# Redesigning a minibinder against a YlbF family regulator

The target was a YlbF family regulator from Bacillales.

Target sequence: MTEHLYTKDEIMAKTKELANMMVDTEEVDFFRRAEKTINQNEKIQKMISDIKAKQKELVNLKHYGKTEGVRQKEAEINALHAEVDEIPIVKEFKQSQNDVNEMLQLVSSTISNEVTNEINQRSDADEDSPLKQNK

Starting binder sequence: MTLEELRQKVKEAIESGNWIDQLDAEDAAAKMLQNGELTREEAEEIFAGSPVMYFYFNVIVERANQ

In silico complex, binder last:
Amino acid sequence: MTEHLYTKDEIMAKTKELANMMVDTEEVDFFRRAEKTINQNEKIQKMISDIKAKQKELVNLKHYGKTEGVRQKEAEINALHAEVDEIPIVKEFKQSQNDVNEMLQLVSSTISNEVTNEINQRSDADEDSPLKQNK
Amino acid sequence: MTLEELRQKVKEAIESGNWIDQLDAEDAAAKMLQNGELTREEAEEIFAGSPVMYFYFNVIVERANQ
């Protein structure tokens, strides 16, 4: 009953099940809560909006070669980034991004490594039964 | 914005590593999806360099549908 080859669709169905489990992890739950808090914080949203506006101005200043304006605008943007990054919920949000990214990378590399390990283990087992594979 | 402009915005956000640039790109993509200017297949391709940005893009899309 388990002797058939798995289809691509069967593999993708299992992958979808795994993705649903990953969405229900503490790392992702923490991200959702942190992102909600940031989105509702009027001070943080105003700082983000100001940074976006200054980034647009910086692009224009660079385009027109206004060197002193570029340096002043970069300093303003850097100061706002430093200020917003010191807010505790922003630090938590940034950590949640790292945690989710690490989980995604770990799952991907684990799948690749375990497939390779299984192939190698099956090849080792076949050495002990040399007449097995052409039947 | 155009798909090419979005692609460049996402590329620059990945390179900067700055969470505000990344959130801005994710917001822009979510709006384009909602307006029919971006398909989910196009979003998968554009965010291929950052699975975490693709994840956040999808969270933003789900929130906007509420």

Nothing was measured experimentally; all structures and outcomes are computational predictions.

## The loop, helix 2 and helix 4

Trial 1, N18H in the binder, was predicted to be neutral. Loop residue Asn18 had rested against target His81. Histidine kept that contact and added a hydrogen bond to target Asp85, with no evident benefit, so the starting design remained the current lead.

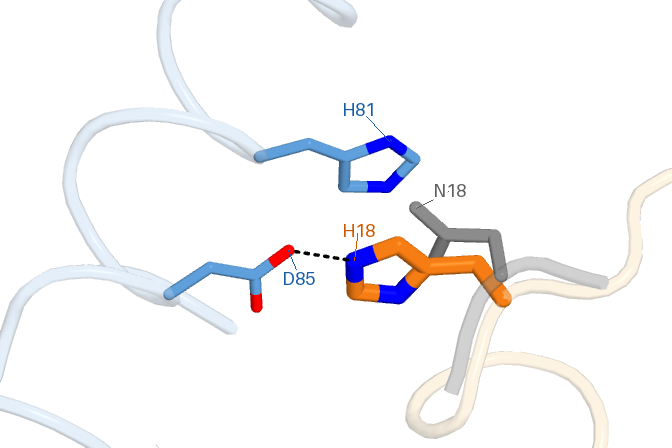
N18H beside target His81 and Asp85, with the old side chain gray, the new one orange and target residues blue. In every panel, a dashed line is a polar contact in that particular model; the text counts only contacts that most of the models share.

In trial 2, V59L was predicted to be tolerated, without a gain, and was not kept. On binder helix 4, Val59 had touched target Phe31. The longer leucine also reached target Val28, but the extra hydrophobic contact apparently mattered little.

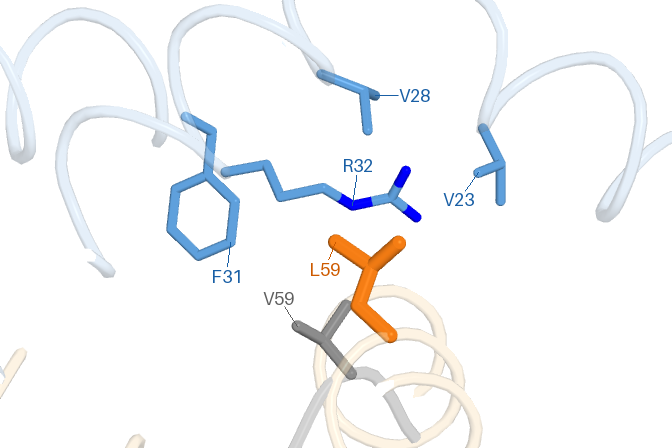
V59L near target Val23, Val28, Phe31 and Arg32.

Trial 3 combined W19F and F55L, which were predicted to impair binding and were dropped. On binder helix 2, Trp19 had nestled among target Ile48, Val84, Val90, Phe93 and Lys94, hydrogen bonding to Asp85. Phenylalanine, lacking the indole NH, lost that bond and traded target Ile48 and Lys94 for Ile38. On binder helix 4, Phe55 had met target Val28 and Val100, whereas leucine only grazed Val100. Either change could have been responsible.

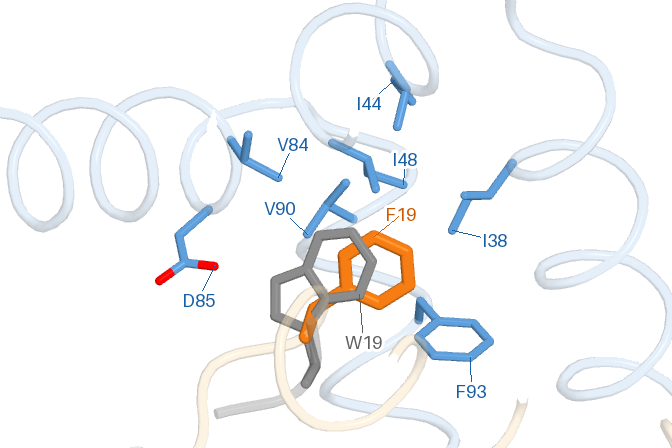
W19F among target Ile38, Ile48, Val84, Asp85, Val90 and Phe93.

N18S, in trial 4, came out level in the prediction and was set aside. The small serine only brushed target His81, suggesting that asparagine's fuller contact had contributed little.

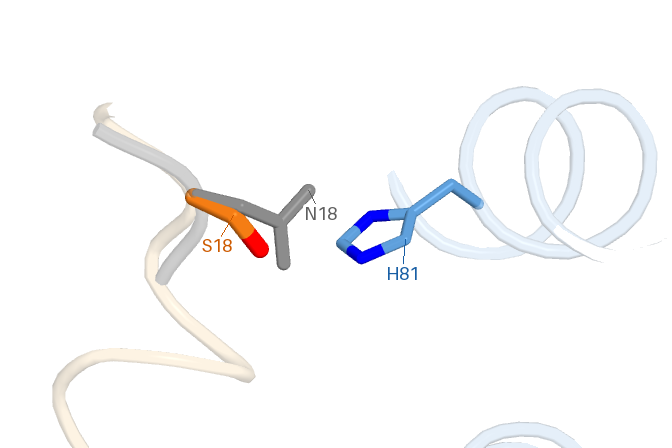
N18S beside target His81.

Trial 5 introduced N18D, which was predicted to improve binding. Aspartate retained asparagine's contact with target His81 and added a hydrogen bond to it. A carboxylate is a good acceptor for a histidine NH, which may explain the gain. This design became the current lead.

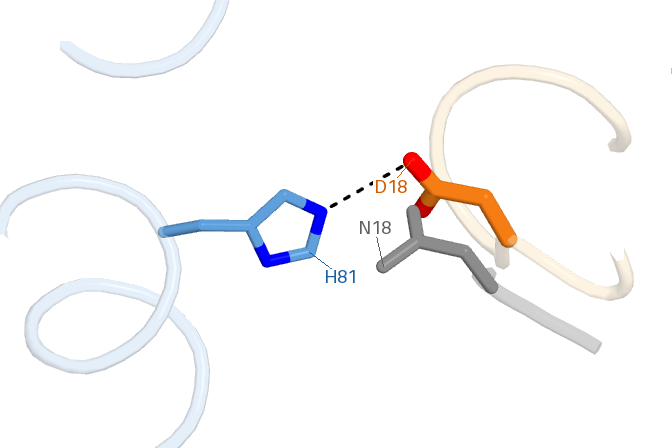
N18D beside target His81.

## Helix 4 and its charged end

Trial 6 paired F55R with E62V and was predicted to be severely damaging. Arginine exchanged Phe55's contacts with target Val28 and Val100 for Leu104. Binder Glu62 had formed a salt bridge with target Arg32, whereas valine only skimmed target Val23. Placing charge on a hydrophobic surface and removing an ion pair were both plausible costs. Neither change was kept.

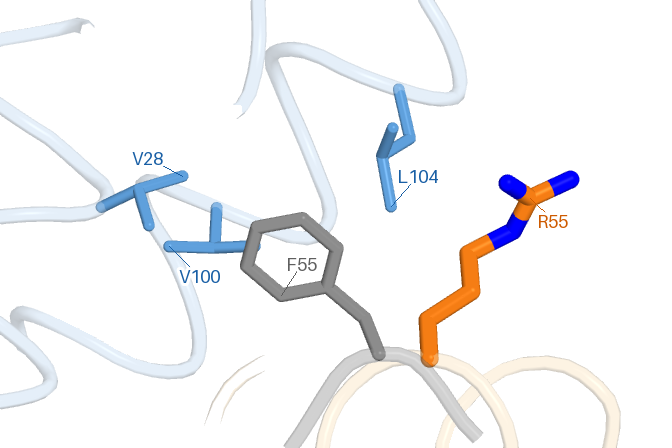
F55R near target Val28, Val100 and Leu104.

The charge reversal R63E, trial 7, was predicted to be neutral and was not adopted. Binder Arg63 had touched target Asn39 and formed a salt bridge with target Glu35; glutamate merely grazed target Arg32. New contacts from binder Leu23 and Val59, to target Phe93 and Val28 respectively, may have compensated, or the bridge was worth little.

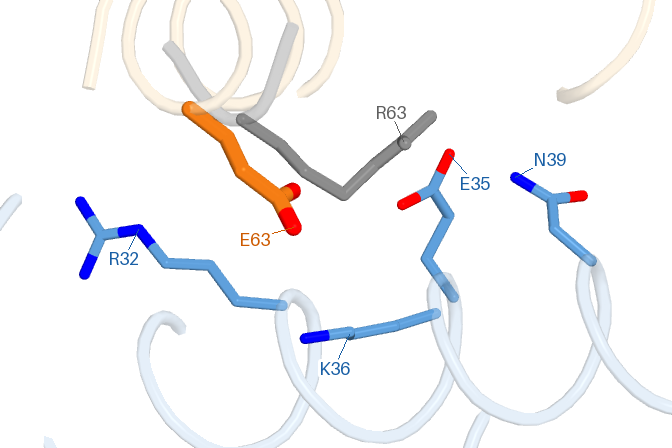
R63E near target Arg32, Glu35, Lys36 and Asn39.

With R63F, trial 8 came out even with the current lead in the prediction. The ring left arginine's partners for target Val23 and Arg32, and binder Glu62 lost its salt bridge. Elsewhere, binder Trp19 reached target Ile38, binder Leu23 met target Phe93, and binder Asp27 hydrogen bonded to target Asn39. Gains and losses seemed to cancel, and the binder kept Arg63.

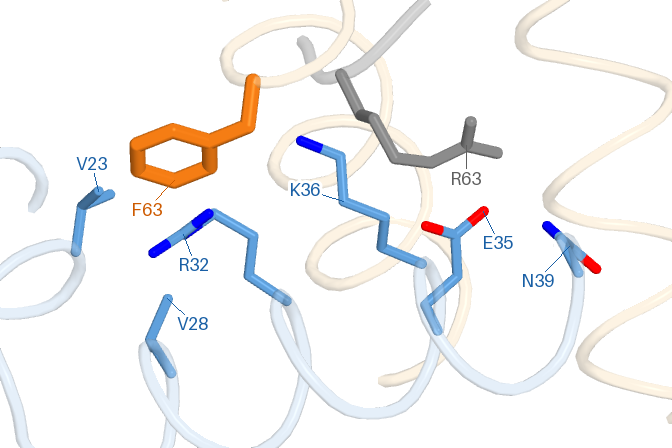
R63F near target Val23, Arg32, Glu35 and Asn39.

## The start of helix 2

Trial 9, W19I, was predicted to diminish binding sharply and was discarded. The binder could not be placed reliably, leaving no new contacts to interpret. Presumably the small, branched isoleucine could not replace tryptophan's broad hydrophobic surface and its hydrogen bond to target Asp85.

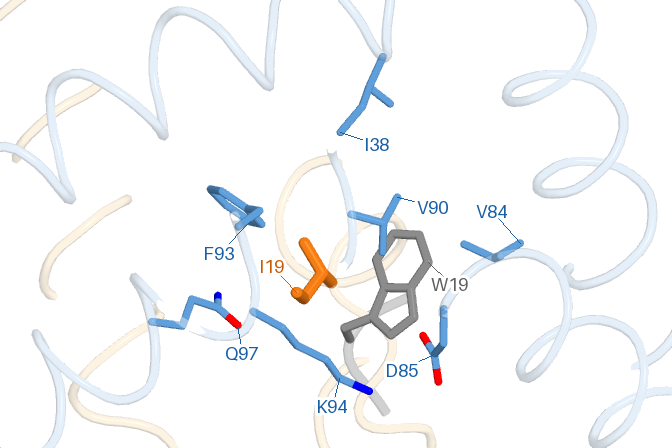
W19I with target Val84, Asp85, Val90, Phe93 and Lys94.

In trial 10, I20L and D24G together were predicted to be deleterious and were rejected. Leucine preserved Ile20's contacts with target Ile48, Ile51 and His81, but glycine erased Asp24's salt bridge to target Lys52. Binder Asp18 also sat less snugly against target His81, and binder Trp19 lost target Ile48. The missing bridge, glycine's tendency to loosen helices or leucine's different shape could each have contributed.

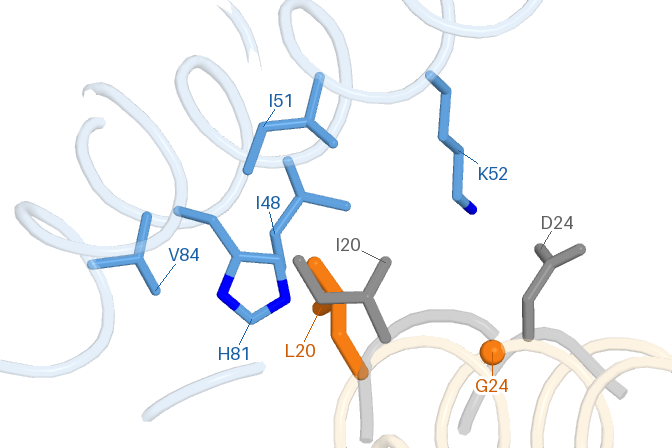
I20L and D24G near target Ile48, Ile51, Lys52 and His81.

Trial 11, I20E, came out far behind in the prediction and was dropped. Glutamate still touched target Ile48 and hydrogen bonded to His81, but lost Ile51, while binder Asp18 lost its hold on target His81. Hydrophobic contacts gained by binder Leu23, Phe55 and Val59 did not make up for this. The new carboxylate probably suited this greasy patch poorly and competed with Asp18.

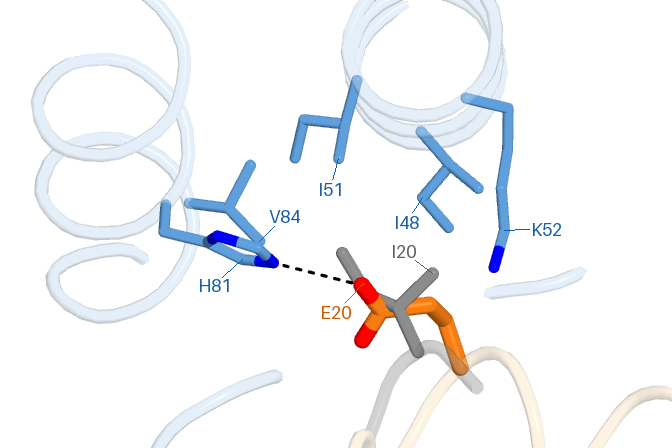
I20E among target Ile48, Ile51, Lys52, His81 and Val84.

## Around target Phe31 and Glu35

F55L alone, in trial 12, was predicted to be tolerated but offered no advantage and was not retained. Leucine swapped target Val28 and Val100 for Phe31, still finding a hydrophobic partner. This pointed toward W19F as the liability in trial 3, although the current lead had since acquired N18D.

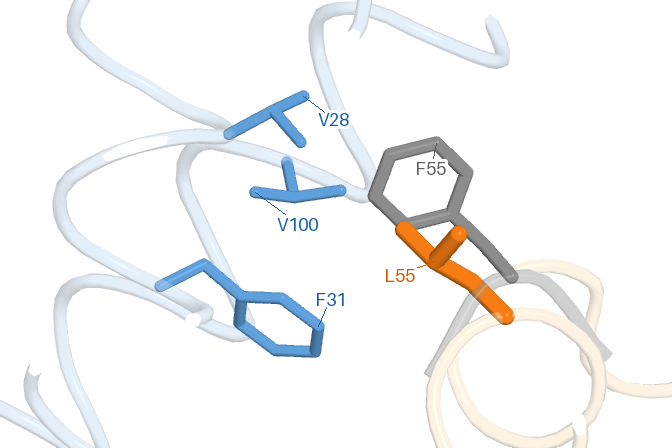
F55L near target Val28, Phe31 and Val100.

Trial 13 combined D27F and Y56L and was predicted to be beneficial. On binder helix 2, Asp27 had lacked a stable partner, whereas phenylalanine leaned against target Glu35. On helix 4, leucine gave up Tyr56's hydrogen bond to the target Gln97 backbone, but still touched target Phe31 and Gln97 and added Val100. Binder Leu23 gained target Phe93, and binder Phe55 gained target Met22 and Leu104. Broader hydrophobic contact may explain the result, though neither change could be credited separately. Both entered the current lead.

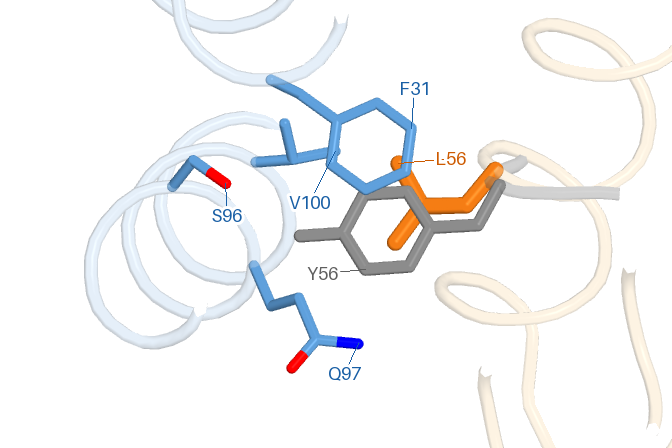
Y56L among target Phe31, Ser96, Gln97 and Val100.

Trial 14 repeated R63E on this background, and it was again predicted to be neutral. Arginine had paired with target Glu35 while lying near the like-charged target Lys36. Glutamate touched target Arg32 but sat near Glu35. Each side chain thus faced both charges, possibly explaining the tie, and binder Arg63 stayed.

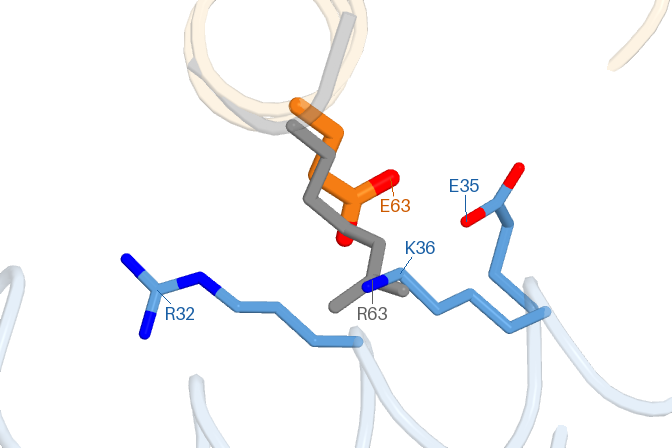
R63E beside target Arg32, Glu35 and Lys36.

In trial 15, F27K was predicted to boost binding. Lysine replaced the ring's contact with target Glu35 with a hydrogen bond to target Asn39, and binder Arg63 settled against Glu35. A long hydrogen bond donor seemed to suit this polar patch better than an aromatic ring. The change joined the current lead.

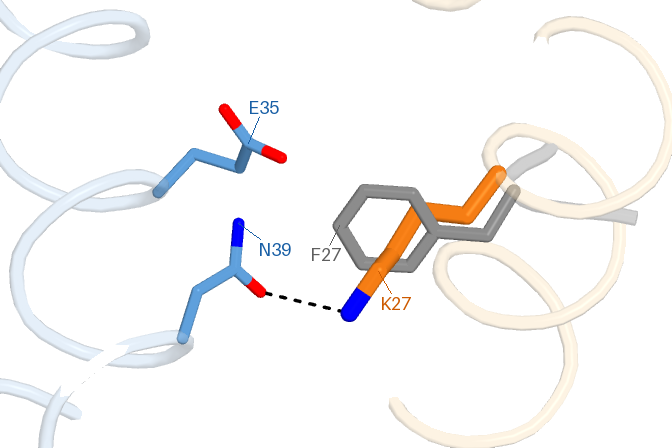
F27K beside target Glu35 and Asn39.

## The hydrophobic patches and their rim

Trial 16, I20S with V59Y, was predicted to impair binding greatly, and neither change was kept. Serine retained target Ile48 but lost His81, as did binder Asp18. Tyrosine left valine's partners, target Val28 and Phe31, for Arg32. Binder Val52 moved from target Leu104 to Phe31, while binder Gln22 and Leu23 found target Gln97 and Glu35 respectively. Shrinking one hydrophobic residue while enlarging another may have shifted the whole binder.

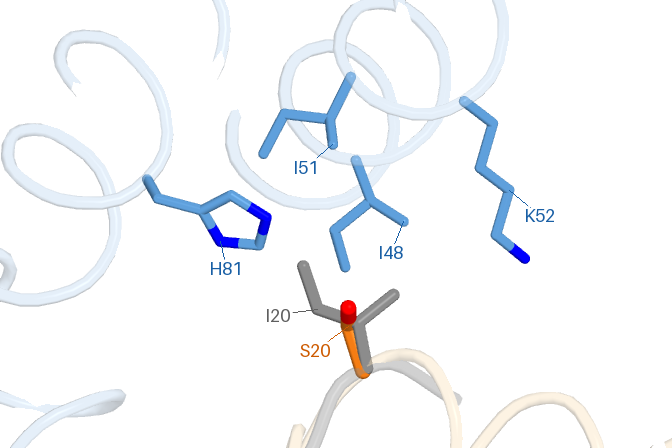
I20S near target Ile48, Ile51, Lys52 and His81.

V52F and F55H, in trial 17, were predicted to be strongly deleterious and were discarded. On binder helix 4, Val52 had contacted target Val100, Asn101 and Leu104; phenylalanine met Phe31, Gln97 and Val100. Binder Leu56 lost those last two, suggesting crowding, and binder Val59 lost target Val28. Histidine made no lasting contact where binder Phe55 had spanned target Met22, Val23, Val28, Val100 and Leu104. A new hydrogen bond from binder Gln22 to target Gln97 did not rescue the pair.

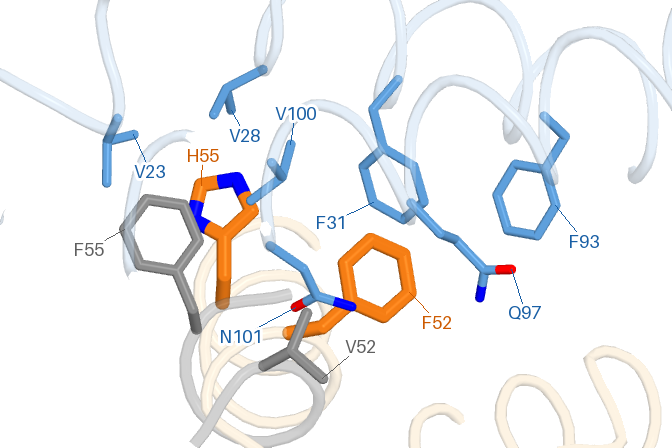
V52F and F55H near target Val23, Val28, Phe31, Gln97, Val100 and Asn101.

Trial 18 joined D18E with E26Q, came out level in the prediction and was not carried forward. Glutamate touched target His81 without aspartate's hydrogen bond and approached the like-charged target Asp85. Binder position 26 had no consistent partner before or after, while binder Trp19 gained target Ile38. The contacts did not clearly explain why losing the bond cost so little.

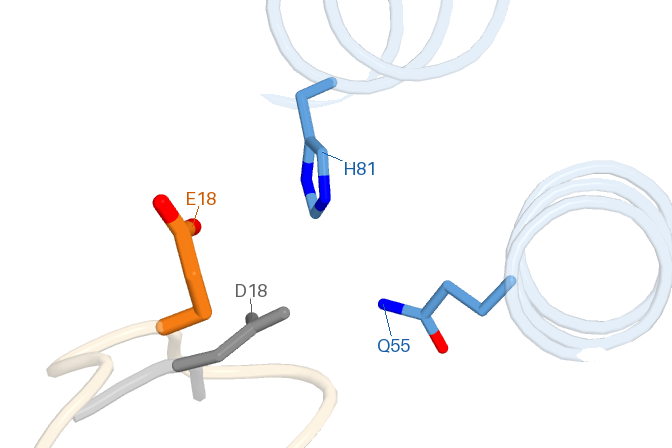
D18E near target Gln55 and His81.

## The whole interface

The best design came from trial 15 and carried N18D, D27K and Y56L relative to the start. It came out far ahead of the starting design in the prediction, with a confidently modelled interface.

Final binder sequence: MTLEELRQKVKEAIESGDWIDQLDAEKAAAKMLQNGELTREEAEEIFAGSPVMYFLFNVIVERANQ

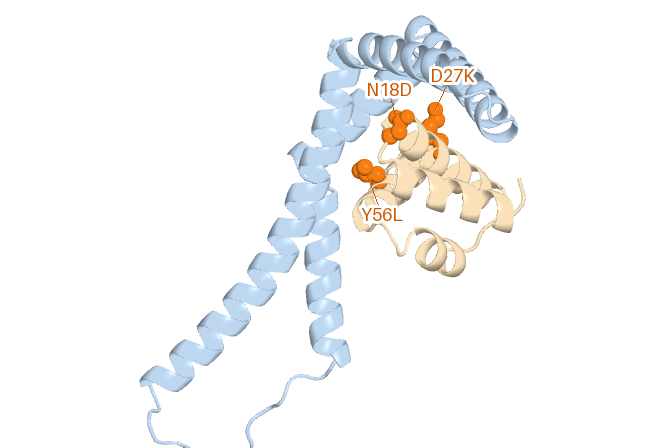
The final complex, with the target pale blue, the binder pale orange and side chains that differ from the start as orange spheres.

The predictions favored a hydrophobic face spread across binder helices 2 and 4. On helix 2, that meant tryptophan at 19, lying among target Val84, Val90 and Phe93 and bonding to Asp85, with isoleucine at 20 against target Ile48. On helix 4, it meant aliphatic residues at 52, 56 and 59 and phenylalanine at 55, together covering target Val28, Phe31, Val100 and Leu104. Leucine was tolerated at 55 and 59 in earlier designs.

At the rim, the predictions favored an acidic residue at binder position 18 beside target His81, and lysine at 27 reaching target Asn39. Binder Asp24 and Glu62 kept their salt bridges to target Lys52 and Arg32, though neither was tested alone, while position 63 accepted positive, negative or aromatic side chains.

The predictions argued most directly against isoleucine in place of binder Trp19 and negative charge at 20. Paired changes also cautioned, less conclusively, against phenylalanine at 19, serine at 20, glycine at 24, polar or charged residues at 55, and aromatic rings at 52 or 59.